Mutations in a nanobody designed against a Cupin 2 conserved barrel domain-containing protein

Target sequence: MKKPFRYFKDLRGEIQKFSCKGAEFNLIFTKKGAYRSGDVHKSAQYDIILKGGFEITMRKGKKNVKIRAGKNRLVVIPKNTPHLFRAMKDSVMIEWWDGKFEAAYYMPYRKIVEESIARAKKGR

Starting nanobody, numbered sequentially along the chain: QVQLQESGGGLVQAGGSLRLSCAASGSISSTDNMGWYRQAPGKQREFVAISMTSGTNYAGSVKGRFTISRDNAKNTVYLQMNSLEPEDTAVYYCNVGGDSFGYWGQGTQVTVSA

This is the structural model for those sequences.
């Protein structure tokens, strides 16, 4: 049985990172109302929601496309697609990629994430 | 917790060069992405360059003029900026992280005069 090789904790919750036979995946805990991501990957991203639900915004061309996904749904984010997650409830998901994890910020979405974190810190 | 210390900004004439440095300390891994973003007055912060374990990437407007490099032993990333243009004038920010959360430096001003 393997422990996570890294994890991160903040006001939004926690991310536990696992590796098995060269594959990386995340177990992600997100409090209601919190934002995650605001980035883009060269690989496709897969998320299965284990608890709660997310509103997911994707930048496809010049359009922002929103979907909602709840428990037991597989979300596929195509490669090179900027994306933003907002937890509609306290939520848990598992996340992985069809390649090695890489990321760059997509600043129009990332600023939403960072502003939300800043507001939460002030409200404490 | 990660602290970022940027240096190397300043005033330079068009066609000139500057080298930015960003030293990271604290809870950082050699596999964390390190990169540069910039923000000109009245504009959104934009991507400039990133150093990843898989390689490097650049914004199109700087490709061929800017070079990112990294010294993992010092947890330091560098941005060599050549053939500077007035449109490169901005505050340049170092960033560490990427997937879960990231840390930003305070920024260093680069001003390119005609």
């Amino acid at each position: 049985m393997k422990k996570p090789f890294r994890y991160f904790k903040d006001l939004r919750g926690e991310i536990q990172k696992f590796s098995c036979k060269g594959a990386e995946f995340n177990l992600i805990f997100t409090k209601k109302g919190a934002y995650r991501s605001g980035d883009v990957h060269k690989s496709a991203q897969y998320d299965i929601i284990l608890k709660g639900g997310f509103e997911i915004t994707m930048r496809k061309g010049k359009k922002n496309v929103k979907i909602r996904a709840g428990k037991n749904r597989l979300v596929v984010i195509p490669k090179n697609t900027p994306h933003l997650f907002r937890a509609m409830k306290d939520s848990v998901m598992i996340e992985w990629w069809d390649g090695k994890f890489e990321a760059a910020y997509y600043m129009p979405y990332r600023k939403i994430v960072e502003e939300s974190i800043a507001r939460a810190k002030k409200g404490r | 917790q990660v602290q970022l210390q940027e240096s190397g900004g300043g005033l330079v004439q068009a066609g000139g060069s500057l080298r930015l440095s960003c030293a990271a300390s604290g809870s950082i891994s050699s596999t964390d992405n390190m990169g540069w973003y910039r923000q000109a007055p009245g504009k959104q912060r934009e991507f400039v360059a990133i150093s990843m374990t898989s390689g490097t990437n650049y914004a199109g407007s700087v490709k061929g003029r800017f070079t990112i490099s990294r010294d993992n032993a010092k947890n330091t990333v560098y941005l060599q900026m050549n053939s500077l243009e007035p449109e490169d004038t901005a505050v340049y920010y170092c960033n560490v992280g990427g997937d879960s959360f990231g840390y930003w430096g305070q920024g260093t001003q680069v001003t390119v005069s005609a």

All structures and binding outcomes reported here were predicted by computation rather than measured.

1. S100P — predicted call: far worse than the parent sequence (the best design so far, here the starting nanobody). Binder S100, in CDR3, had formed a backbone hydrogen bond to target R12. Proline restricts the backbone and lacks an amide hydrogen, which may have disturbed the loop in this setting, but the variant could not be placed reliably on the target.

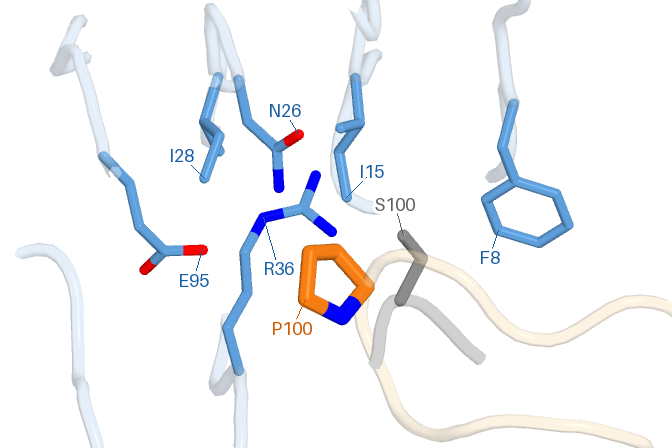
S100P near target F8, I15 and N26, with the old side chain in gray, the new one in orange and target residues in blue. In every panel, a dashed line is a polar contact in that particular model; the description keeps to bonds found in a majority of the models.

2. Judged against the parent sequence, the T53E variant's predicted hold on the target was far looser. Binder T53, in CDR2, had only grazed target loop residue K100. Glutamate could in principle pair with that lysine, but the modelled complex was too uncertain to show such a pairing or explain the loss.

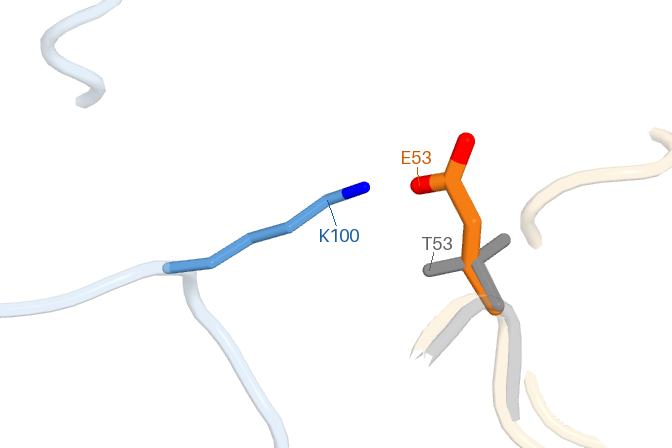
T53E laid onto the parent's pose, beside target K100.

3. Variant D32Y was annotated as strongly affinity-lowering in the prediction. Binder D32, in CDR1, had formed a salt bridge with R6 on a target strand. Tyrosine removed the charge and added bulk, either of which may have mattered, and no dependable binding geometry emerged.

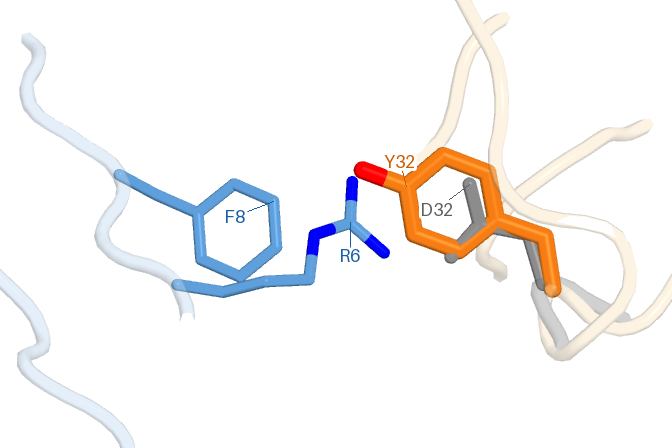
D32Y laid onto the parent's pose, near target R6 and F8.

4. S54N+G102M — predicted call: worse. Binder S54 (CDR2) had lightly touched target E102, and binder G102 (CDR3) had made a backbone hydrogen bond to target Y105. Methionine added a long, nonpolar side chain where there had been none, but the variant's placement was uncertain and the effects of the mutations could not be separated.

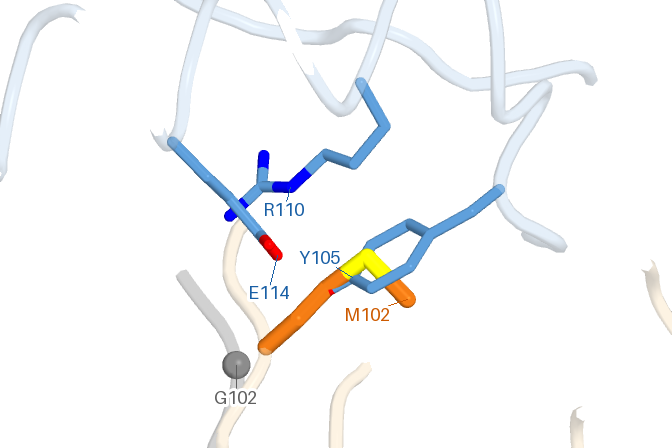
G102M laid onto the parent's pose, near target Y105, R110 and E114.

5. Against the parent sequence, the D32S+T53L variant's modelled hold was far looser. Serine gave up the charge with which binder D32 had paired with target R6, and leucine put a larger, nonpolar group by target K100. Neither mutation could be singled out, and the new contacts remained unresolved.

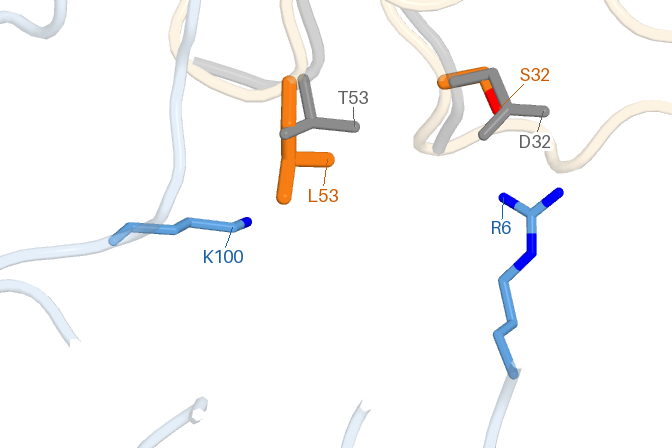
D32S+T53L laid onto the parent's pose, with target R6 and K100.

6. Variant S27A was predicted to be strongly affinity-lowering. Binder S27, in CDR1, had made only marginal contact with target R6, and alanine merely removed its hydroxyl. The variant had no trustworthy docked structure, and the contacts did not explain so large an effect.

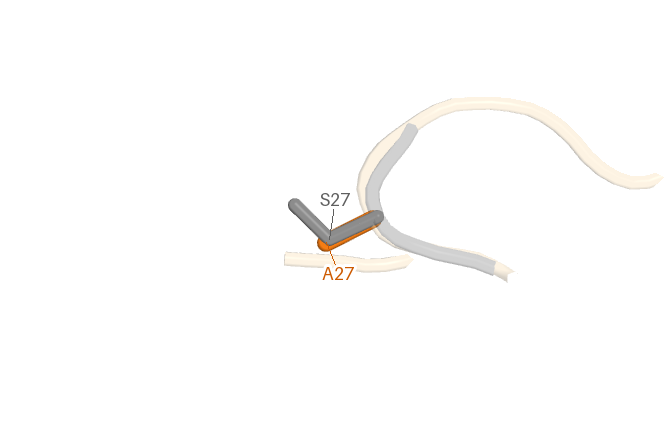
S27A laid onto the parent's pose, with no target residue close enough to be drawn.

7. N95Y — computed call: far worse. Binder N95, at the base of CDR3, had rested against target Y105, as had binder framework residues Y37 and W104. A further aromatic ring may have crowded this occupied site, although the prediction did not settle on a position for the variant.

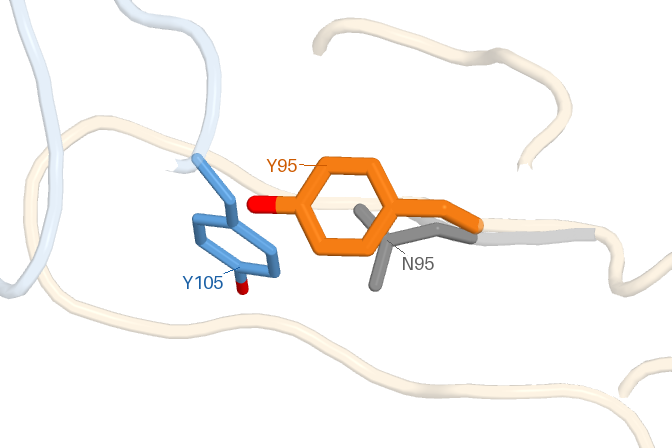
N95Y laid onto the parent's pose, beside target Y105.

8. The T53I+S54R variant's predicted hold was far looser than that of the parent sequence. These CDR2 residues had brushed target K100 and E102, respectively. Arginine offered a charge complementary to E102, but no reliable complex formed in the model. Both mutations added bulk, which this turn may have accommodated poorly.

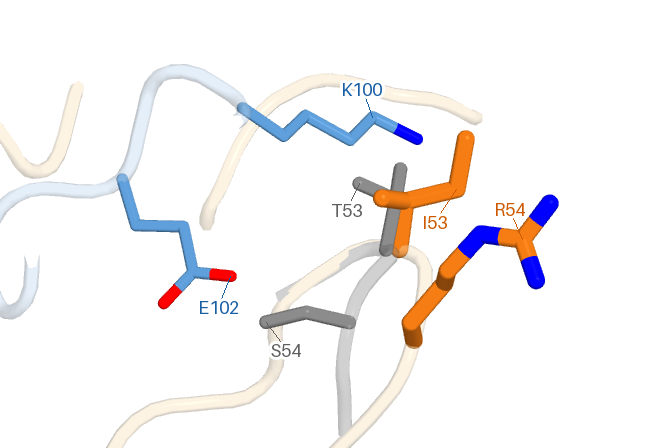
T53I+S54R laid onto the parent's pose, with target K100 and E102.

9. Variant I50L+F101W was annotated as affinity-lowering in the model. Binder I50 (CDR2) had lain at the edge of contact with target A103 and A104, while binder F101 (CDR3) had leaned on target F8. Both mutations kept hydrophobic character but altered shape. With the binding geometry uncertain, the loss could not be assigned to either.

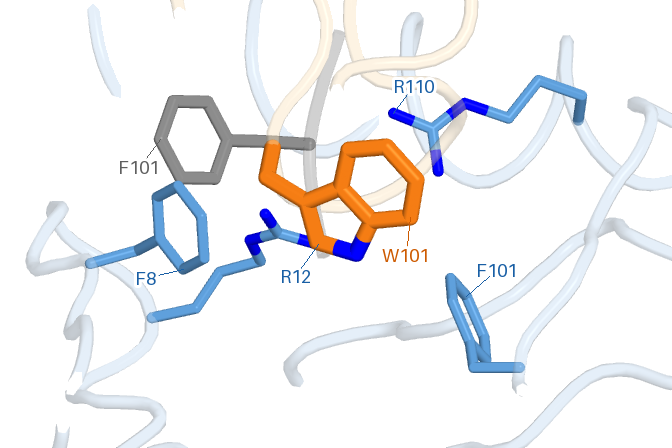
F101W laid onto the parent's pose, near target F8, R12, F101 and R110.

10. S27L+S100Y — predicted call: far worse. Large side chains replaced the binder serines that had skimmed target R6 and made a backbone hydrogen bond to target R12. The variant was not positioned with any confidence, so excess bulk was only a possible explanation.

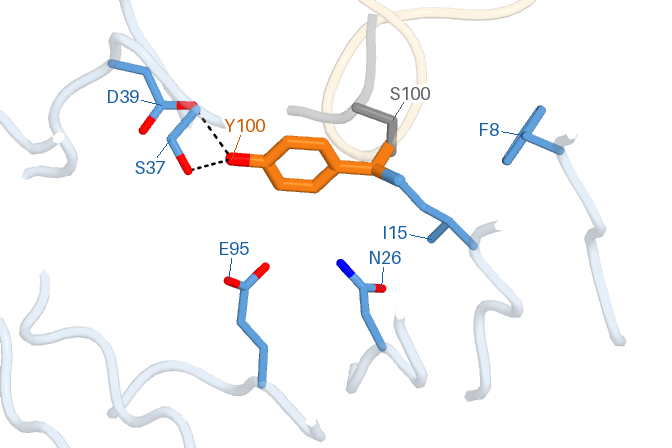
S100Y with target F8, I15, N26 and neighboring residues.

11. Judged against the parent sequence, the M52F+S100P variant's predicted hold was far firmer, and it became the new parent. Binder M52, in CDR2, had contacted target E102, whereas F52 also reached K42 and A103. Binder P100 kept the backbone hydrogen bond to target R12 and settled against F8 and I15, nonpolar strand residues suited to its ring. Binder S54 gained a backbone hydrogen bond to target E102, while binder D32 lost its salt bridge and binder D99 lost its packing against target F101.

Because S100P alone had fared badly in variant 1, M52F made the difference in the proline background, perhaps by anchoring CDR2 with a broad, rigid ring. M52F was not tested alone. The gain also suggested that the D32 salt bridge was dispensable here.

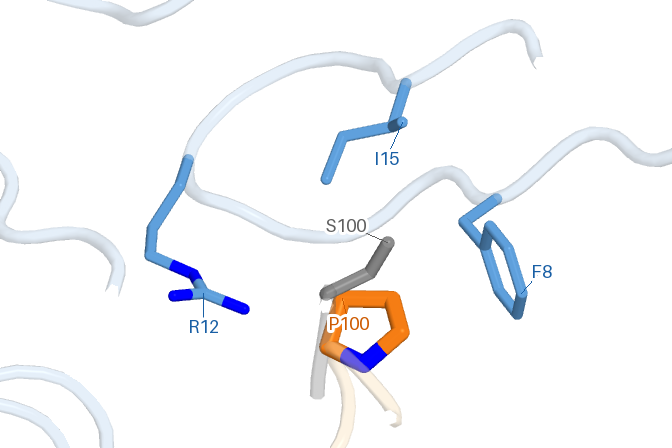
S100P with target F8, R12 and I15.

12. Variant G55S was predicted to be strongly affinity-lowering. Neither residue at this CDR2 position made steady contact with the target. However, binder S27 lost a backbone hydrogen bond to target R6, and binder N33 lost both its contact with target E102 and its hydrogen bond to the A103 backbone. The effect was probably indirect, since glycine permits turn conformations that are costly for serine.

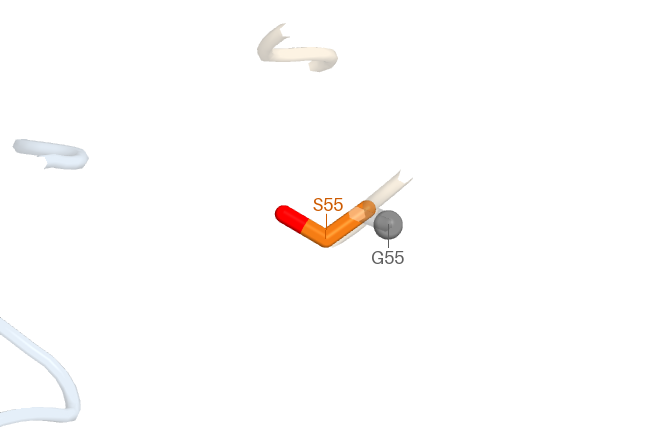
G55S with the old binder laid onto the new pose and no target residue close enough to be drawn.

13. P100W+G102D — predicted call: far worse. Binder W100 retained contact with target F8 and I15 and reached target F101, but lacked the backbone hydrogen bond to R12. Binder G102 had only grazed target Y105, R110 and E114. D102 hydrogen-bonded to Y105 and formed a salt bridge with R110, but sat close to the like-charged E114.

Elsewhere, the binder regained the D32 salt bridge and added contacts from F47 to target A104 and from N57 to target K42. It lost the S27 bond to target R6 and the N33 and S54 interactions with target E102. Bulk at position 100, repulsion at 102, or both may have shifted the binder unfavorably.

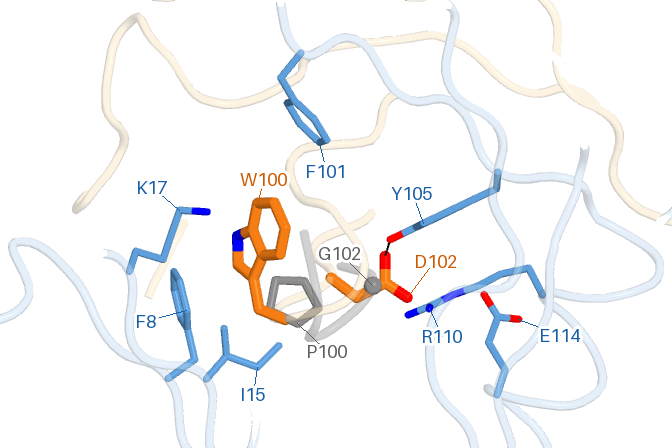
P100W+G102D with target F8, I15, F101, Y105, R110 and E114.

14. The G97L+G98L variant's modelled hold was firmer than that of the parent sequence, and both mutations were carried forward. These CDR3 glycines had made only glancing contacts. Binder L97 lay against target F101, A103, A104 and Y105, a largely nonpolar surface suited to leucine, while L98 just brushed target R6 and F101. Binder N33 gained a hydrogen bond to the target F101 backbone, and binder D99 gained a salt bridge with target K17 and a hydrogen bond to N26. The S27 bond to target R6 was lost. Better filling and a less flexible loop may both have helped, but neither leucine was tested separately.

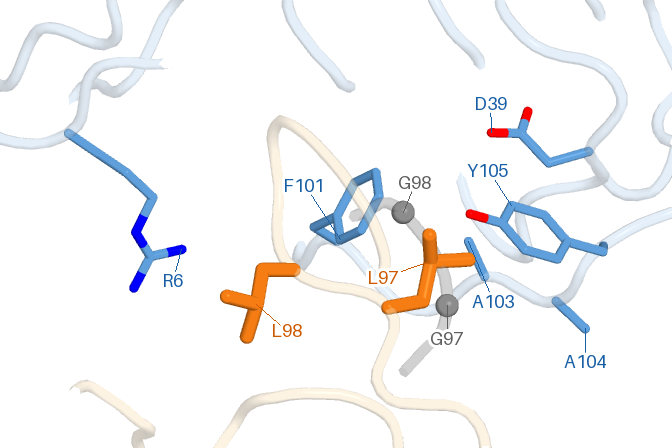
G97L+G98L with target R6, D39, F101, A103, A104 and Y105.

15. Variant G102S was annotated as affinity-enhancing in the prediction and became the parent sequence. Binder S102 hydrogen-bonded to target Y105, which the glycine had scarcely reached. Binder N33 gained packing against target F101, and binder F101 against target Y7. Binder D99 lost contact with target W97, and binder W104 lost its contact with target M107 and its hydrogen bond to E114. A small, neutral hydroxyl apparently suited the site, engaging Y105 without placing a negative charge near E114.

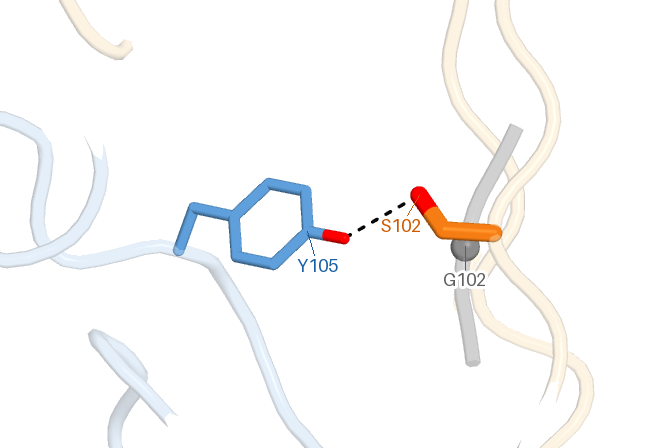
G102S beside target Y105.

16. P100Y — computed call: far worse. Binder P100 had nestled against target R6, F8 and I15. Tyrosine kept the F8 and I15 contacts and made a backbone hydrogen bond to R12, but no longer rested on R6. Binder N33 lost its hydrogen bonds to the target F101 and A103 backbone, along with its packing against F101. The D32, F47 and N57 contacts seen with tryptophan in variant 13 reappeared. This resemblance suggested that a large aromatic at position 100 shifted the binder at the expense of more useful interactions.

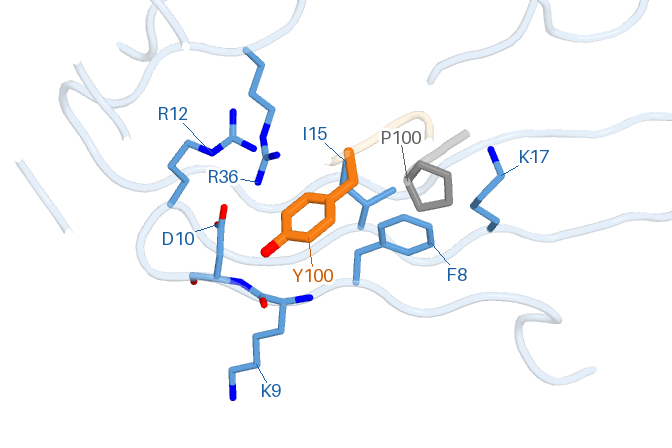
P100Y with target F8, R12, I15, K17 and neighboring residues.

17. Against the parent sequence, the D99Y+S102V variant's predicted hold was far looser. Binder D99 had formed a salt bridge with target K17, a hydrogen bond to N26 and a backbone hydrogen bond to R6, and had lain against target F101. Tyrosine removed its charge, while valine removed the hydroxyl with which binder S102 bonded to target Y105. Either loss could have contributed, and the variant's binding mode was left undetermined.

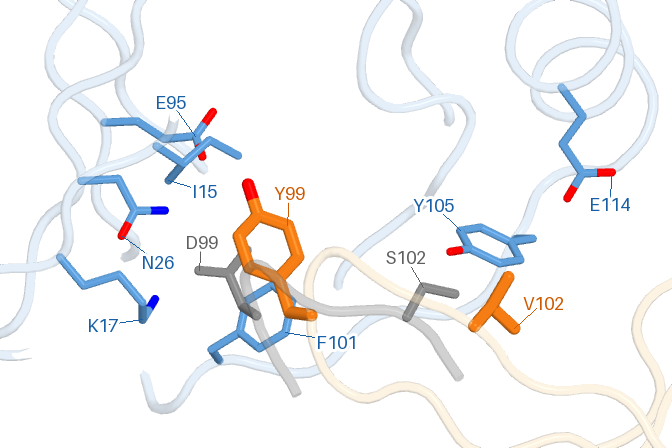
D99Y+S102V with target K17, N26, F101, Y105 and neighboring residues.

18. Variant D99Q was predicted to be affinity-lowering. Binder Q99 kept the hydrogen bonds to target R6 and N26 and lay against target K17, W97 and F101, but the salt bridge to K17 became a hydrogen bond. Binder F47 gained contact with target A104, while binder N33 and F101 lost their packing against target F101 and Y7, respectively. The site appeared to prefer a short, charged side chain to a longer, neutral one.

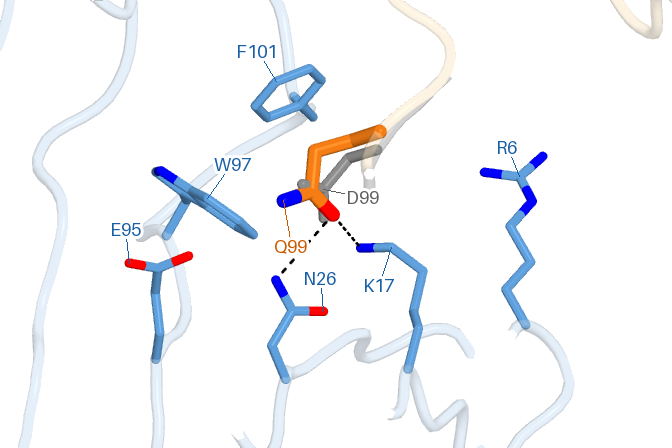
D99Q with target R6, K17, N26, E95, W97 and F101.

The best design overall was variant 15, carrying M52F+G97L+G98L+S100P+G102S. It was predicted to bind far better than the starting nanobody, and its interface was modelled with confidence.

Final sequence: QVQLQESGGGLVQAGGSLRLSCAASGSISSTDNMGWYRQAPGKQREFVAISFTSGTNYAGSVKGRFTISRDNAKNTVYLQMNSLEPEDTAVYYCNVLLDPFSYWGQGTQVTVSA

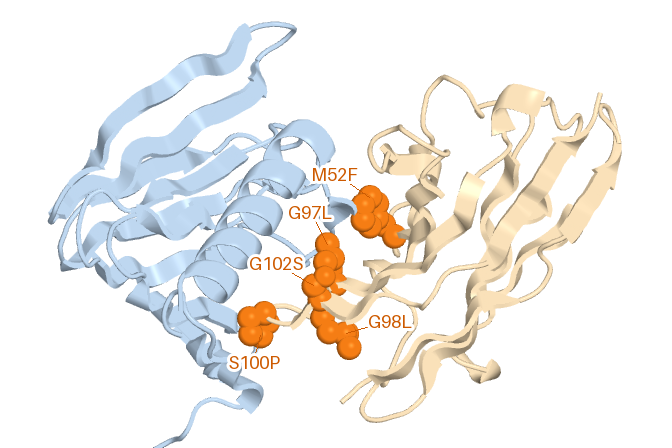
The final complex, with the target in pale blue, the binder in pale orange and side chains that differ from the start as orange spheres.

For this target, the predictions favored broad coverage of the stretch from F101 to Y105. Binder F52 supplied an aromatic ring against target K42, E102 and A103, and binder L97 an aliphatic side chain against A103, A104 and Y105. Small polar residues added hydrogen bonds: binder N33 to the target F101 and A103 backbone, T53 and S54 to target E102, and S102 to target Y105. Binder Y37, N95 and W104 surrounded Y105, while framework Q44 and R45 reached target helix residues K111 and M107. On the target strands around F8, the predictions favored binder F101 against R6, Y7 and F8, a compact P100 against R6, F8 and I15 (provided F52 was present), and a negatively charged D99 facing K17 and N26.

The predictions disfavored large aromatics at binder positions 95 and 100, loss of the charge at 99, and serine in place of G55. Substitutions at 27, 32, 53 and 54 also fared poorly, although they were tried only in the starting sequence and often in pairs. Methionine, aspartate and valine at 102 appeared only in unfavorable double mutants, leaving serine as the supported choice. Added contacts were favored mainly when the binder also kept the N33 hydrogen bonds to the target backbone.